Mutating a minibinder against an HNH endonuclease signature motif protein

The target was an HNH endonuclease signature motif containing protein from Enterobacteriaceae.

Target sequence: MTADIDDIPLDVDDQRKIILRQIKQRRGQKTFRDTLISQAAKCAISGCEIIDILEAAHITAYKNDTHNHISNGLLLRCDMHTLYDLDLFAIDPDSFVIYFAPQIQDKEYVKYHGKKLHVAYKINHGALVERWKRFTEKYALTVVNSLNLTMHV

Starting minibinder sequence: MSEEEKEKEIKELEELAEKIRKLIDEVEEKEGKVEEDSEDMPYLQYQLFWLTLALEAVEKQLAKVKAQ

The predicted pose of the binder on its target:
Amino acid sequence: MTADIDDIPLDVDDQRKIILRQIKQRRGQKTFRDTLISQAAKCAISGCEIIDILEAAHITAYKNDTHNHISNGLLLRCDMHTLYDLDLFAIDPDSFVIYFAPQIQDKEYVKYHGKKLHVAYKINHGALVERWKRFTEKYALTVVNSLNLTMHV
Amino acid sequence: MSEEEKEKEIKELEELAEKIRKLIDEVEEKEGKVEEDSEDMPYLQYQLFWLTLALEAVEKQLAKVKAQ
Repeated sequence: MTADIDDIPLDVDDQRKIILRQIKQRRGQKTFRDTLISQAAKCAISGCEIIDILEAAHITAYKNDTHNHISNGLLLRCDMHTLYDLDLFAIDPDSFVIYFAPQIQDKEYVKYHGKKLHVAYKINHGALVERWKRFTEKYALTVVNSLNLTMHV
Repeated sequence: MSEEEKEKEIKELEELAEKIRKLIDEVEEKEGKVEEDSEDMPYLQYQLFWLTLALEAVEKQLAKVKAQ
């Protein structure tokens, strides 16, 4: 949910607080990206070094500034970032091996299935576990359902 | 659940598990015929990963239904 600043009935102090919050959010996001780039200026999956198309991805969905620590981040090519946010791939939290969802059959992406993530910093294990559980449970059922099985949910 | 509905569900799950096992066998046979560096290997491993997880899901549901 987003609020348009023009739709908020503001006095001067309230407007200033909103603007300052927005500035703090932008600075936190820039620092997060800059920190990830300083570790390795490349996509953690593909190795792409074109900085302008690399994005800082959160492993656990962003809720506040505590989620901007690099242990909760991956530097990803923009298409990989979108796929990650859509749960179209996940990372095994113990092996760091990359797995793509069963509907992803394009060779451009399947070629990374079974490859290890390219990171040189410690990733928050619990964050990966949450994504991994959601991913594997969801898509195991998807494969079962495509084989015309009646399953209780 | 009626005993008839339970028996039907068990039979359907067992048939699906057997179908998945046959698919896994086919992928493993293909995997044994390609070189480790083949461009086909990632695709075969991808198929095997998902079929294995699907079989585990079916077997878990089967055990749950039998225990009811």

Nothing was measured in a lab: the structures and the effect of each change were computed predictions.

The first variant combined Glu9→Asn and Leu23→Phe in the binder's first helix. Glu9 had no stable contact with the target, and Leu23 only grazed target Leu147. The variant underperformed the starting design in silico and was dropped. Phe23 packed against Leu147, while binder Trp50 lost its contact with target Ala140, so the larger ring may have shifted how the helices sat.

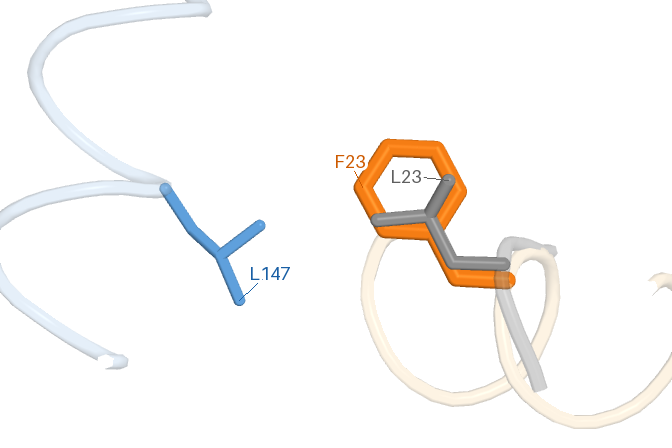
Leu23→Phe beside target Leu147, with the old side chain in gray, the new one in orange and target residues in blue. The close-ups each come from a single predicted structure, whose polar contacts are dashed; the description keeps to bonds found in a majority of the models.

Glu9→Leu changed the same noncontacting binder position on its own. Predicted affinity was about the same, and the starting design was retained. Leu9 found no steady partner either, which suggests that a hydrophobic side chain had little to offer there.

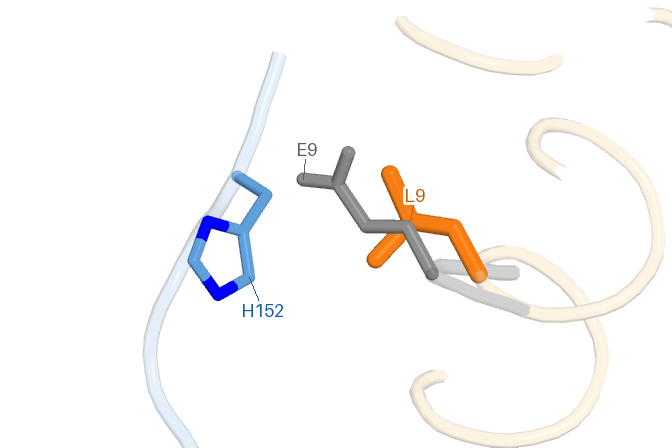
Glu9→Leu, shown with target His152.

Gln45→Glu and Phe49→Gly were made together in the second helix. Gln45 brushed target His113, and Phe49 lay against target Tyr99, His113 and Trp132. Predicted affinity decreased sharply. The binder could no longer be placed reliably on the target. Glycine removes the whole aromatic side chain and tends to destabilize helices, making it the likelier cause, although the mutations were not separated.

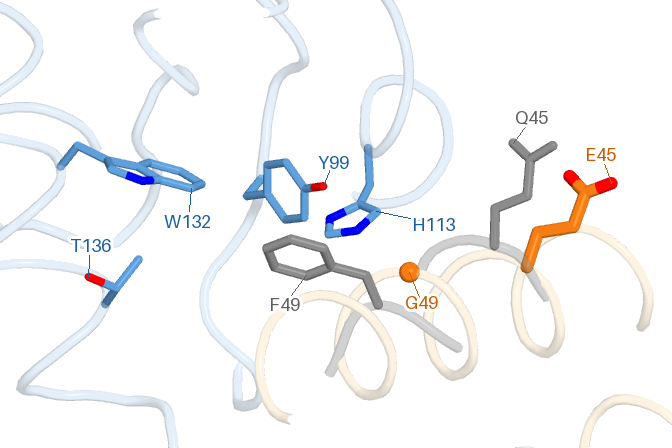
Phe49→Gly and Gln45→Glu, with target Tyr99, His113, Trp132 and Thr136.

The next variant paired Phe49→Gln with Ala54→Leu, changing the same ring and a small residue that rested on target Val143. It underperformed by a wide margin in silico, again with no dependable bound arrangement. Polar glutamine may have been a poor match for the target's aromatic patch, leucine may have crowded Val143, or both.

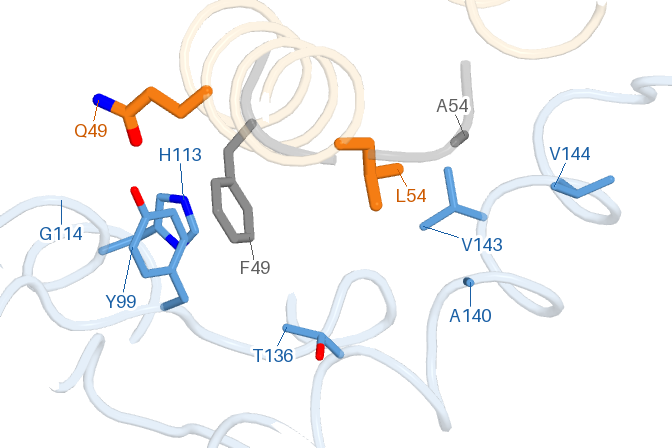
Phe49→Gln and Ala54→Leu, with target residues including Tyr99, His113, Ala140 and Val143.

Leu16→Ala and Leu53→Asn replaced a leucine in each binder helix. Leu16 touched target Leu147 and Leu149, and Leu53 touched target Thr136. Predicted affinity decreased, so the starting design still stood. Ala16 kept only Leu149, Asn53 barely reached target Thr136 and Ala140, and other contacts along the first helix rearranged. Reduced hydrophobic packing at either site could explain the result.

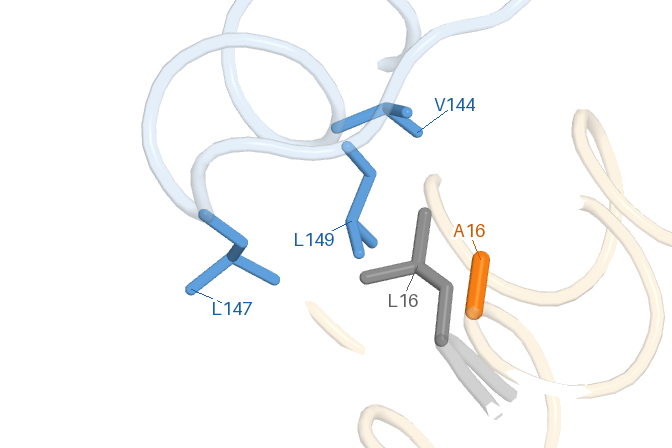
Leu16→Ala, with target Val144, Leu147 and Leu149.

Lys19→Leu in the first helix came with Gln61→Met in the second. Lys19 skimmed target Leu147, and Gln61 had no lasting contact. This variant outperformed the starting design in silico and became the best design so far. Leu19 packed against target Met151, and Met61 lightly touched target Leu141 and Val144. Binder Leu16 also gained Met151, and binder Leu23 settled onto Leu147. Together, the two mutations probably extended the nonpolar face offered to this hydrophobic stretch of the target.

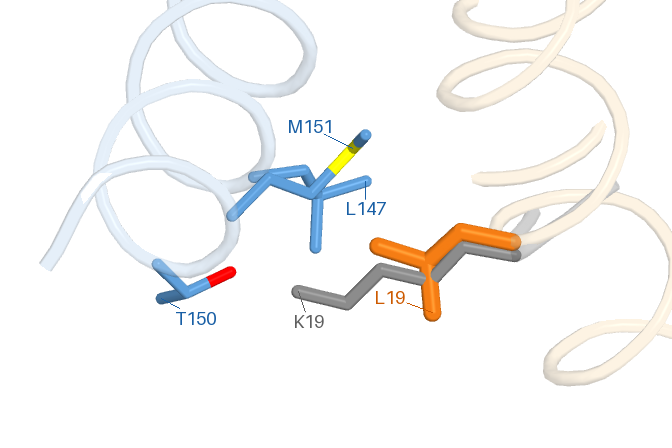
Lys19→Leu, with target Leu147, Thr150 and Met151.

On that background, Leu16→Asn altered a residue that now contacted target Leu147, Asn148 and Met151. A large decrease in predicted affinity followed. Asn16 formed a hydrogen bond to Asn148 but lost both hydrophobic partners, and the polar bond apparently did not make up for them.

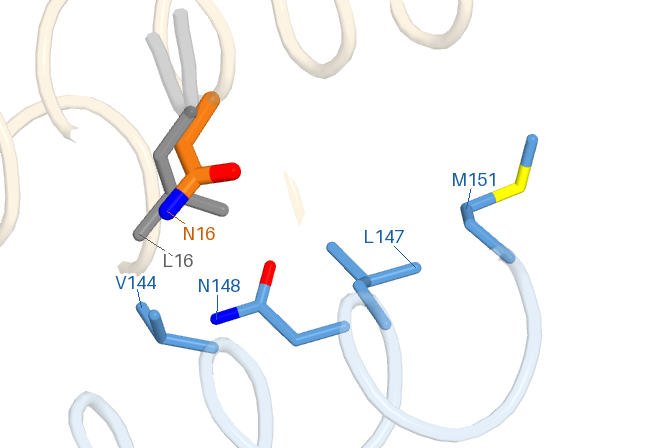
Leu16→Asn, with target Val144, Leu147, Asn148 and Met151.

Leu51→Tyr and Lys64→Glu both lay in the second helix, where Leu51 barely reached target Leu147 and Lys64 had no steady partner. Predicted affinity increased, and both mutations were carried forward. Tyr51 packed against Leu147, while Glu64 made no stable contact. The longer reach of the ring is a plausible explanation, but an effect of the charge reversal could not be excluded.

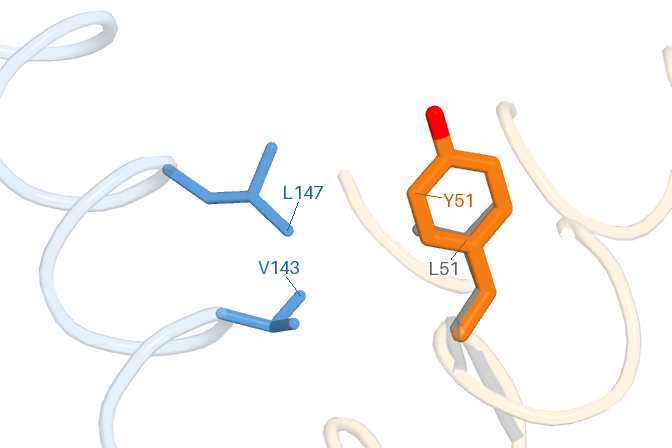
Leu51→Tyr, with target Val143 and Leu147.

Ile20→Phe in the first helix was combined with Glu39→Asp in the binder's loop. Ile20 rested on target Leu147, and Glu39 had no consistent contact. In silico, the variant greatly underperformed the best design so far. Phe20 reached target Val143, Val144 and Leu147, but binder Leu23 and Tyr51 both lost Leu147. The bulky ring may have won its contacts by displacing its neighbours.

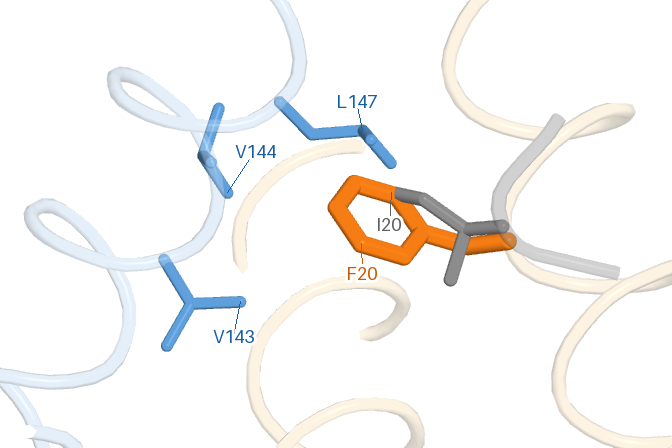
Ile20→Phe, with target Val143, Val144 and Leu147.

Leu16→His returned to the leucine that lay against target Leu147, Asn148 and Met151. Predicted affinity decreased steeply. His16 hydrogen-bonded to Asn148 and kept Met151, but lost Leu147. As with asparagine, a polar group seemed a poor exchange for aliphatic packing.

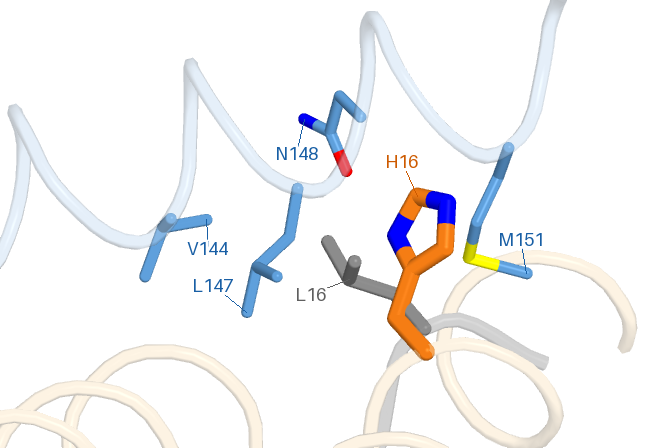
Leu16→His, with target Val144, Leu147, Asn148 and Met151.

Leu16→Met put a flexible, nonpolar side chain among the same target residues. It underperformed in silico, though less severely than the polar replacements. Met16 retained target Asn148 and Met151, but neither it nor binder Tyr51 held on to target Leu147. Every replacement at position 16 had lost Leu147, suggesting that leucine's shape mattered along with its hydrophobicity.

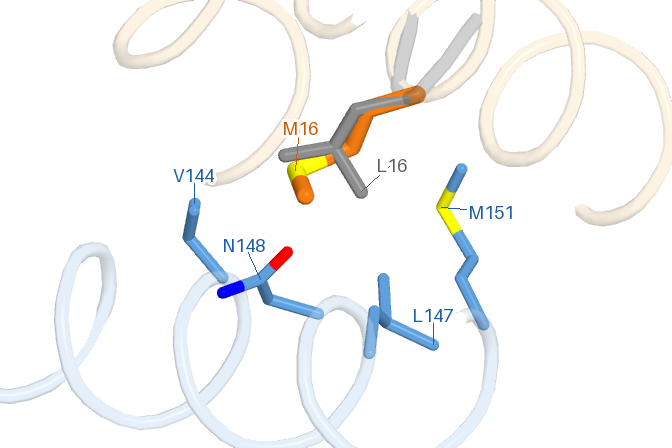
Leu16→Met, with target Val144, Leu147, Asn148 and Met151.

Glu15→Val was paired with Leu53→Phe. Glu15, in the first helix, grazed target Met151, and Leu53, in the second, sat against target Thr136. The result was a large decrease in predicted affinity. Val15 packed against Met151 and Phe53 still met Thr136, while binder Tyr51 lost target Leu147. These contacts do not readily explain so large an effect, though the ring's bulk or valine's low helix propensity may have contributed.

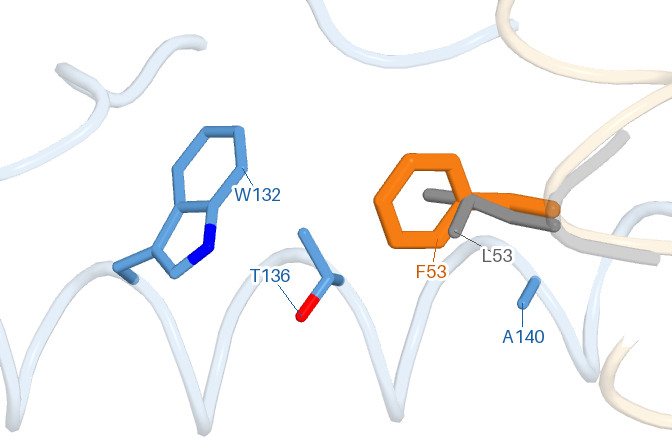
Leu53→Phe, with target Trp132, Thr136 and Ala140.

Leu53→Asn was then made alone, replacing the leucine on target Thr136. The variant underperformed in silico. Asn53 made only glancing contact with target Thr136 and Ala140, probably because its polar amide covered that surface less well. This mutation could therefore account for at least part of the earlier result with Leu16→Ala.

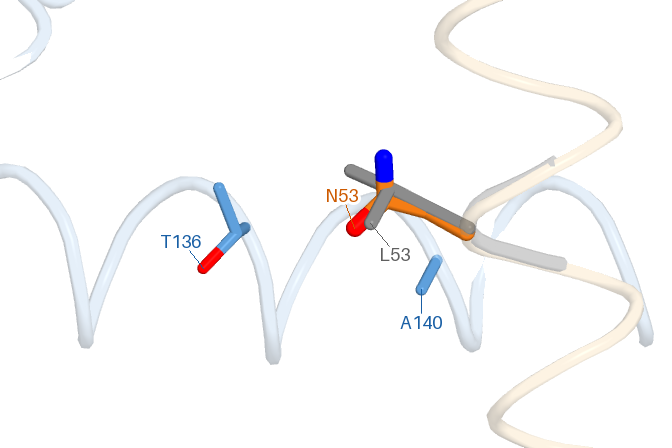
Leu53→Asn, with target Thr136 and Ala140.

Tyr43→Phe and the reversion Tyr51→Leu changed two tyrosines of the second helix. Tyr43 contacted target Lys107 and Val110, and Tyr51 contacted target Leu147. Predicted affinity decreased, and both tyrosines stayed. Phe43 kept only Val110, and Leu51 once more barely reached Leu147. This was consistent with a useful role for Tyr51, although the missing hydroxyl at position 43 might also have mattered.

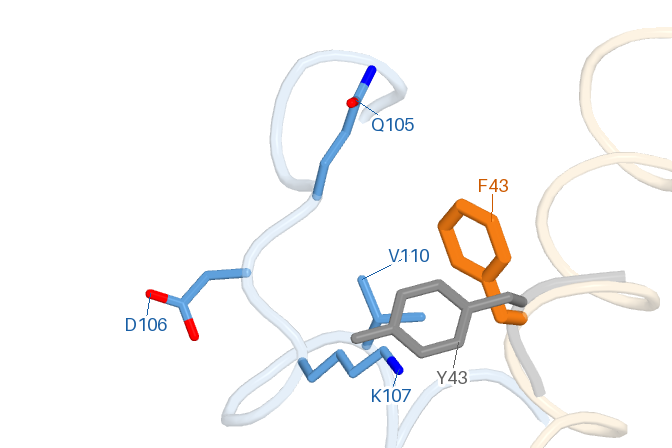
Tyr43→Phe, with target Gln105, Asp106, Lys107 and Val110.

Tyr46→Leu replaced a second-helix residue that packed against target Phe100, Pro102, Val110 and His113 and hydrogen-bonded to the target backbone at Ala101, Pro102 and Ile104. The variant outperformed the best design so far in silico and took its place. Leu46 kept only Phe100 and His113, but new contacts appeared nearby. Binder Glu39 formed a salt bridge with target Lys107, binder Pro42 met target Val110, and binder Tyr43 hydrogen-bonded to the backbone of target Gln105. The smaller side chain may have let this end of the helix and the adjoining loop settle more favorably on the target.

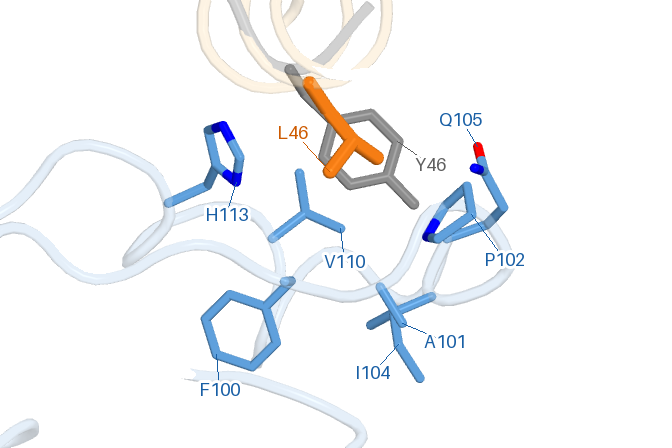
Tyr46→Leu, with target residues including Phe100, Pro102, Ile104, Val110 and His113.

Tyr43→Leu and Ala57→Thr followed in the same helix. Tyr43 now hydrogen-bonded to the backbone of target Gln105 and Lys107 and lay against Gln105 and Val110, while Ala57 brushed target Val144. Predicted affinity was essentially unchanged, and neither mutation was kept. Leu43 retained only the packing with Gln105, and Thr57 packed against Val144. Binder Asp40 gained a salt bridge to Lys107, and binder Leu46 reached target Pro102. These gains may have offset the lost hydrogen bonds.

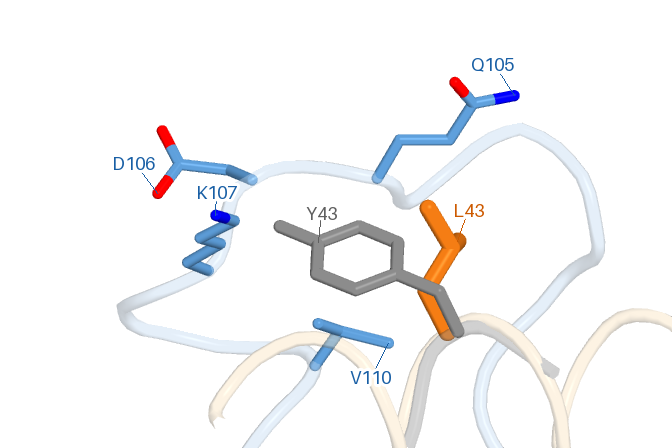
Tyr43→Leu, with target Gln105, Asp106, Lys107 and Val110.

Glu14→Lys and Glu15→Ala removed adjacent negative charges from the first helix. Glu14 had no stable contact, and Glu15 only skimmed target Met151. In silico the variant was about level with the best design so far, and it was not adopted. The contacts stayed as they were, as might be expected for positions at or beyond the edge of the interface.

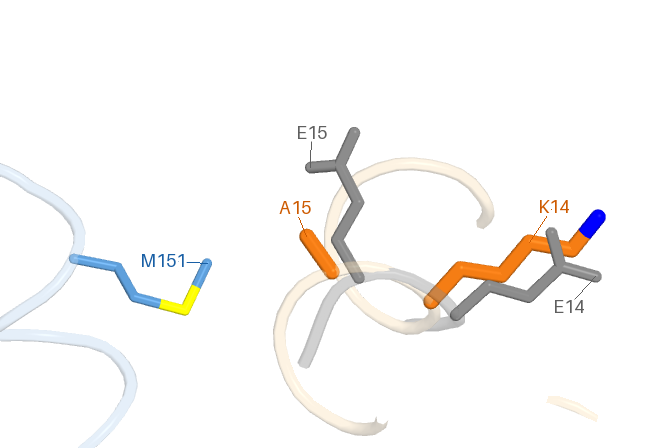
Glu15→Ala and Glu14→Lys, with target Met151.

Val58→Thr changed a second-helix residue that rested on target Val144. Predicted affinity held about steady, and valine was retained. Thr58 touched Val144 only lightly, suggesting that this contact contributed little or that threonine's similar shape was enough.

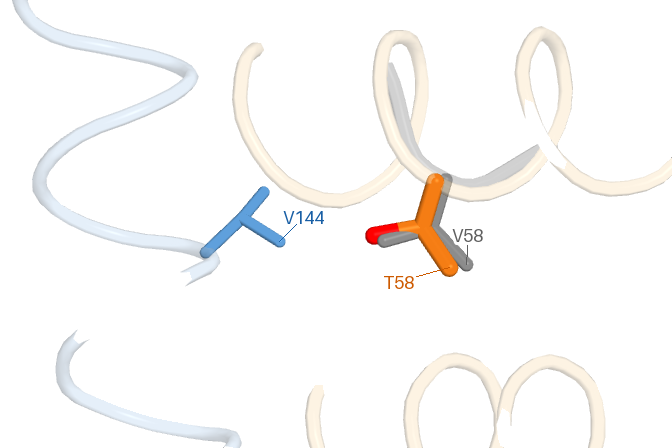
Val58→Thr, with target Val144.

The best design overall carried Lys19→Leu, Tyr46→Leu, Leu51→Tyr, Gln61→Met and Lys64→Glu. It far outperformed the starting design in silico, and its interface was predicted with confidence.

Final sequence: MSEEEKEKEIKELEELAELIRKLIDEVEEKEGKVEEDSEDMPYLQLQLFWYTLALEAVEKMLAEVKAQ

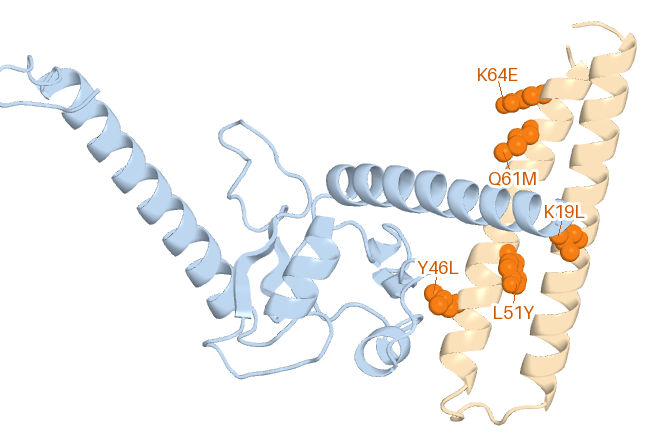
The whole final complex, with the target in pale blue, the binder in pale orange and the side chains that differ from the start as orange spheres.

For this target, the predictions favored a largely hydrophobic face spread over two binder helices. On the second helix, aromatic Phe49 covered target Tyr99 and Trp132. Binder Trp50, which was never mutated, hydrogen-bonded to the backbone of target Phe100 and packed among residues including Pro102, Phe135 and Tyr139. Leucine was preferred at binder position 53, against target Thr136, and at position 46, where it appeared to let binder Glu39 and Tyr43 make new polar contacts with target Lys107 and Gln105.

Around target Leu147 and Met151, the predictions favored aliphatic side chains at binder positions 16, 19, 20 and 23, most clearly leucine at 16, along with tyrosine at 51. Apart from position 16, that evidence came from paired mutations. The predictions argued against polar residues at 16 or 53, even when one added a hydrogen bond, and, less certainly, against removing the ring at 49 or placing phenylalanine at 20, 23 or 53.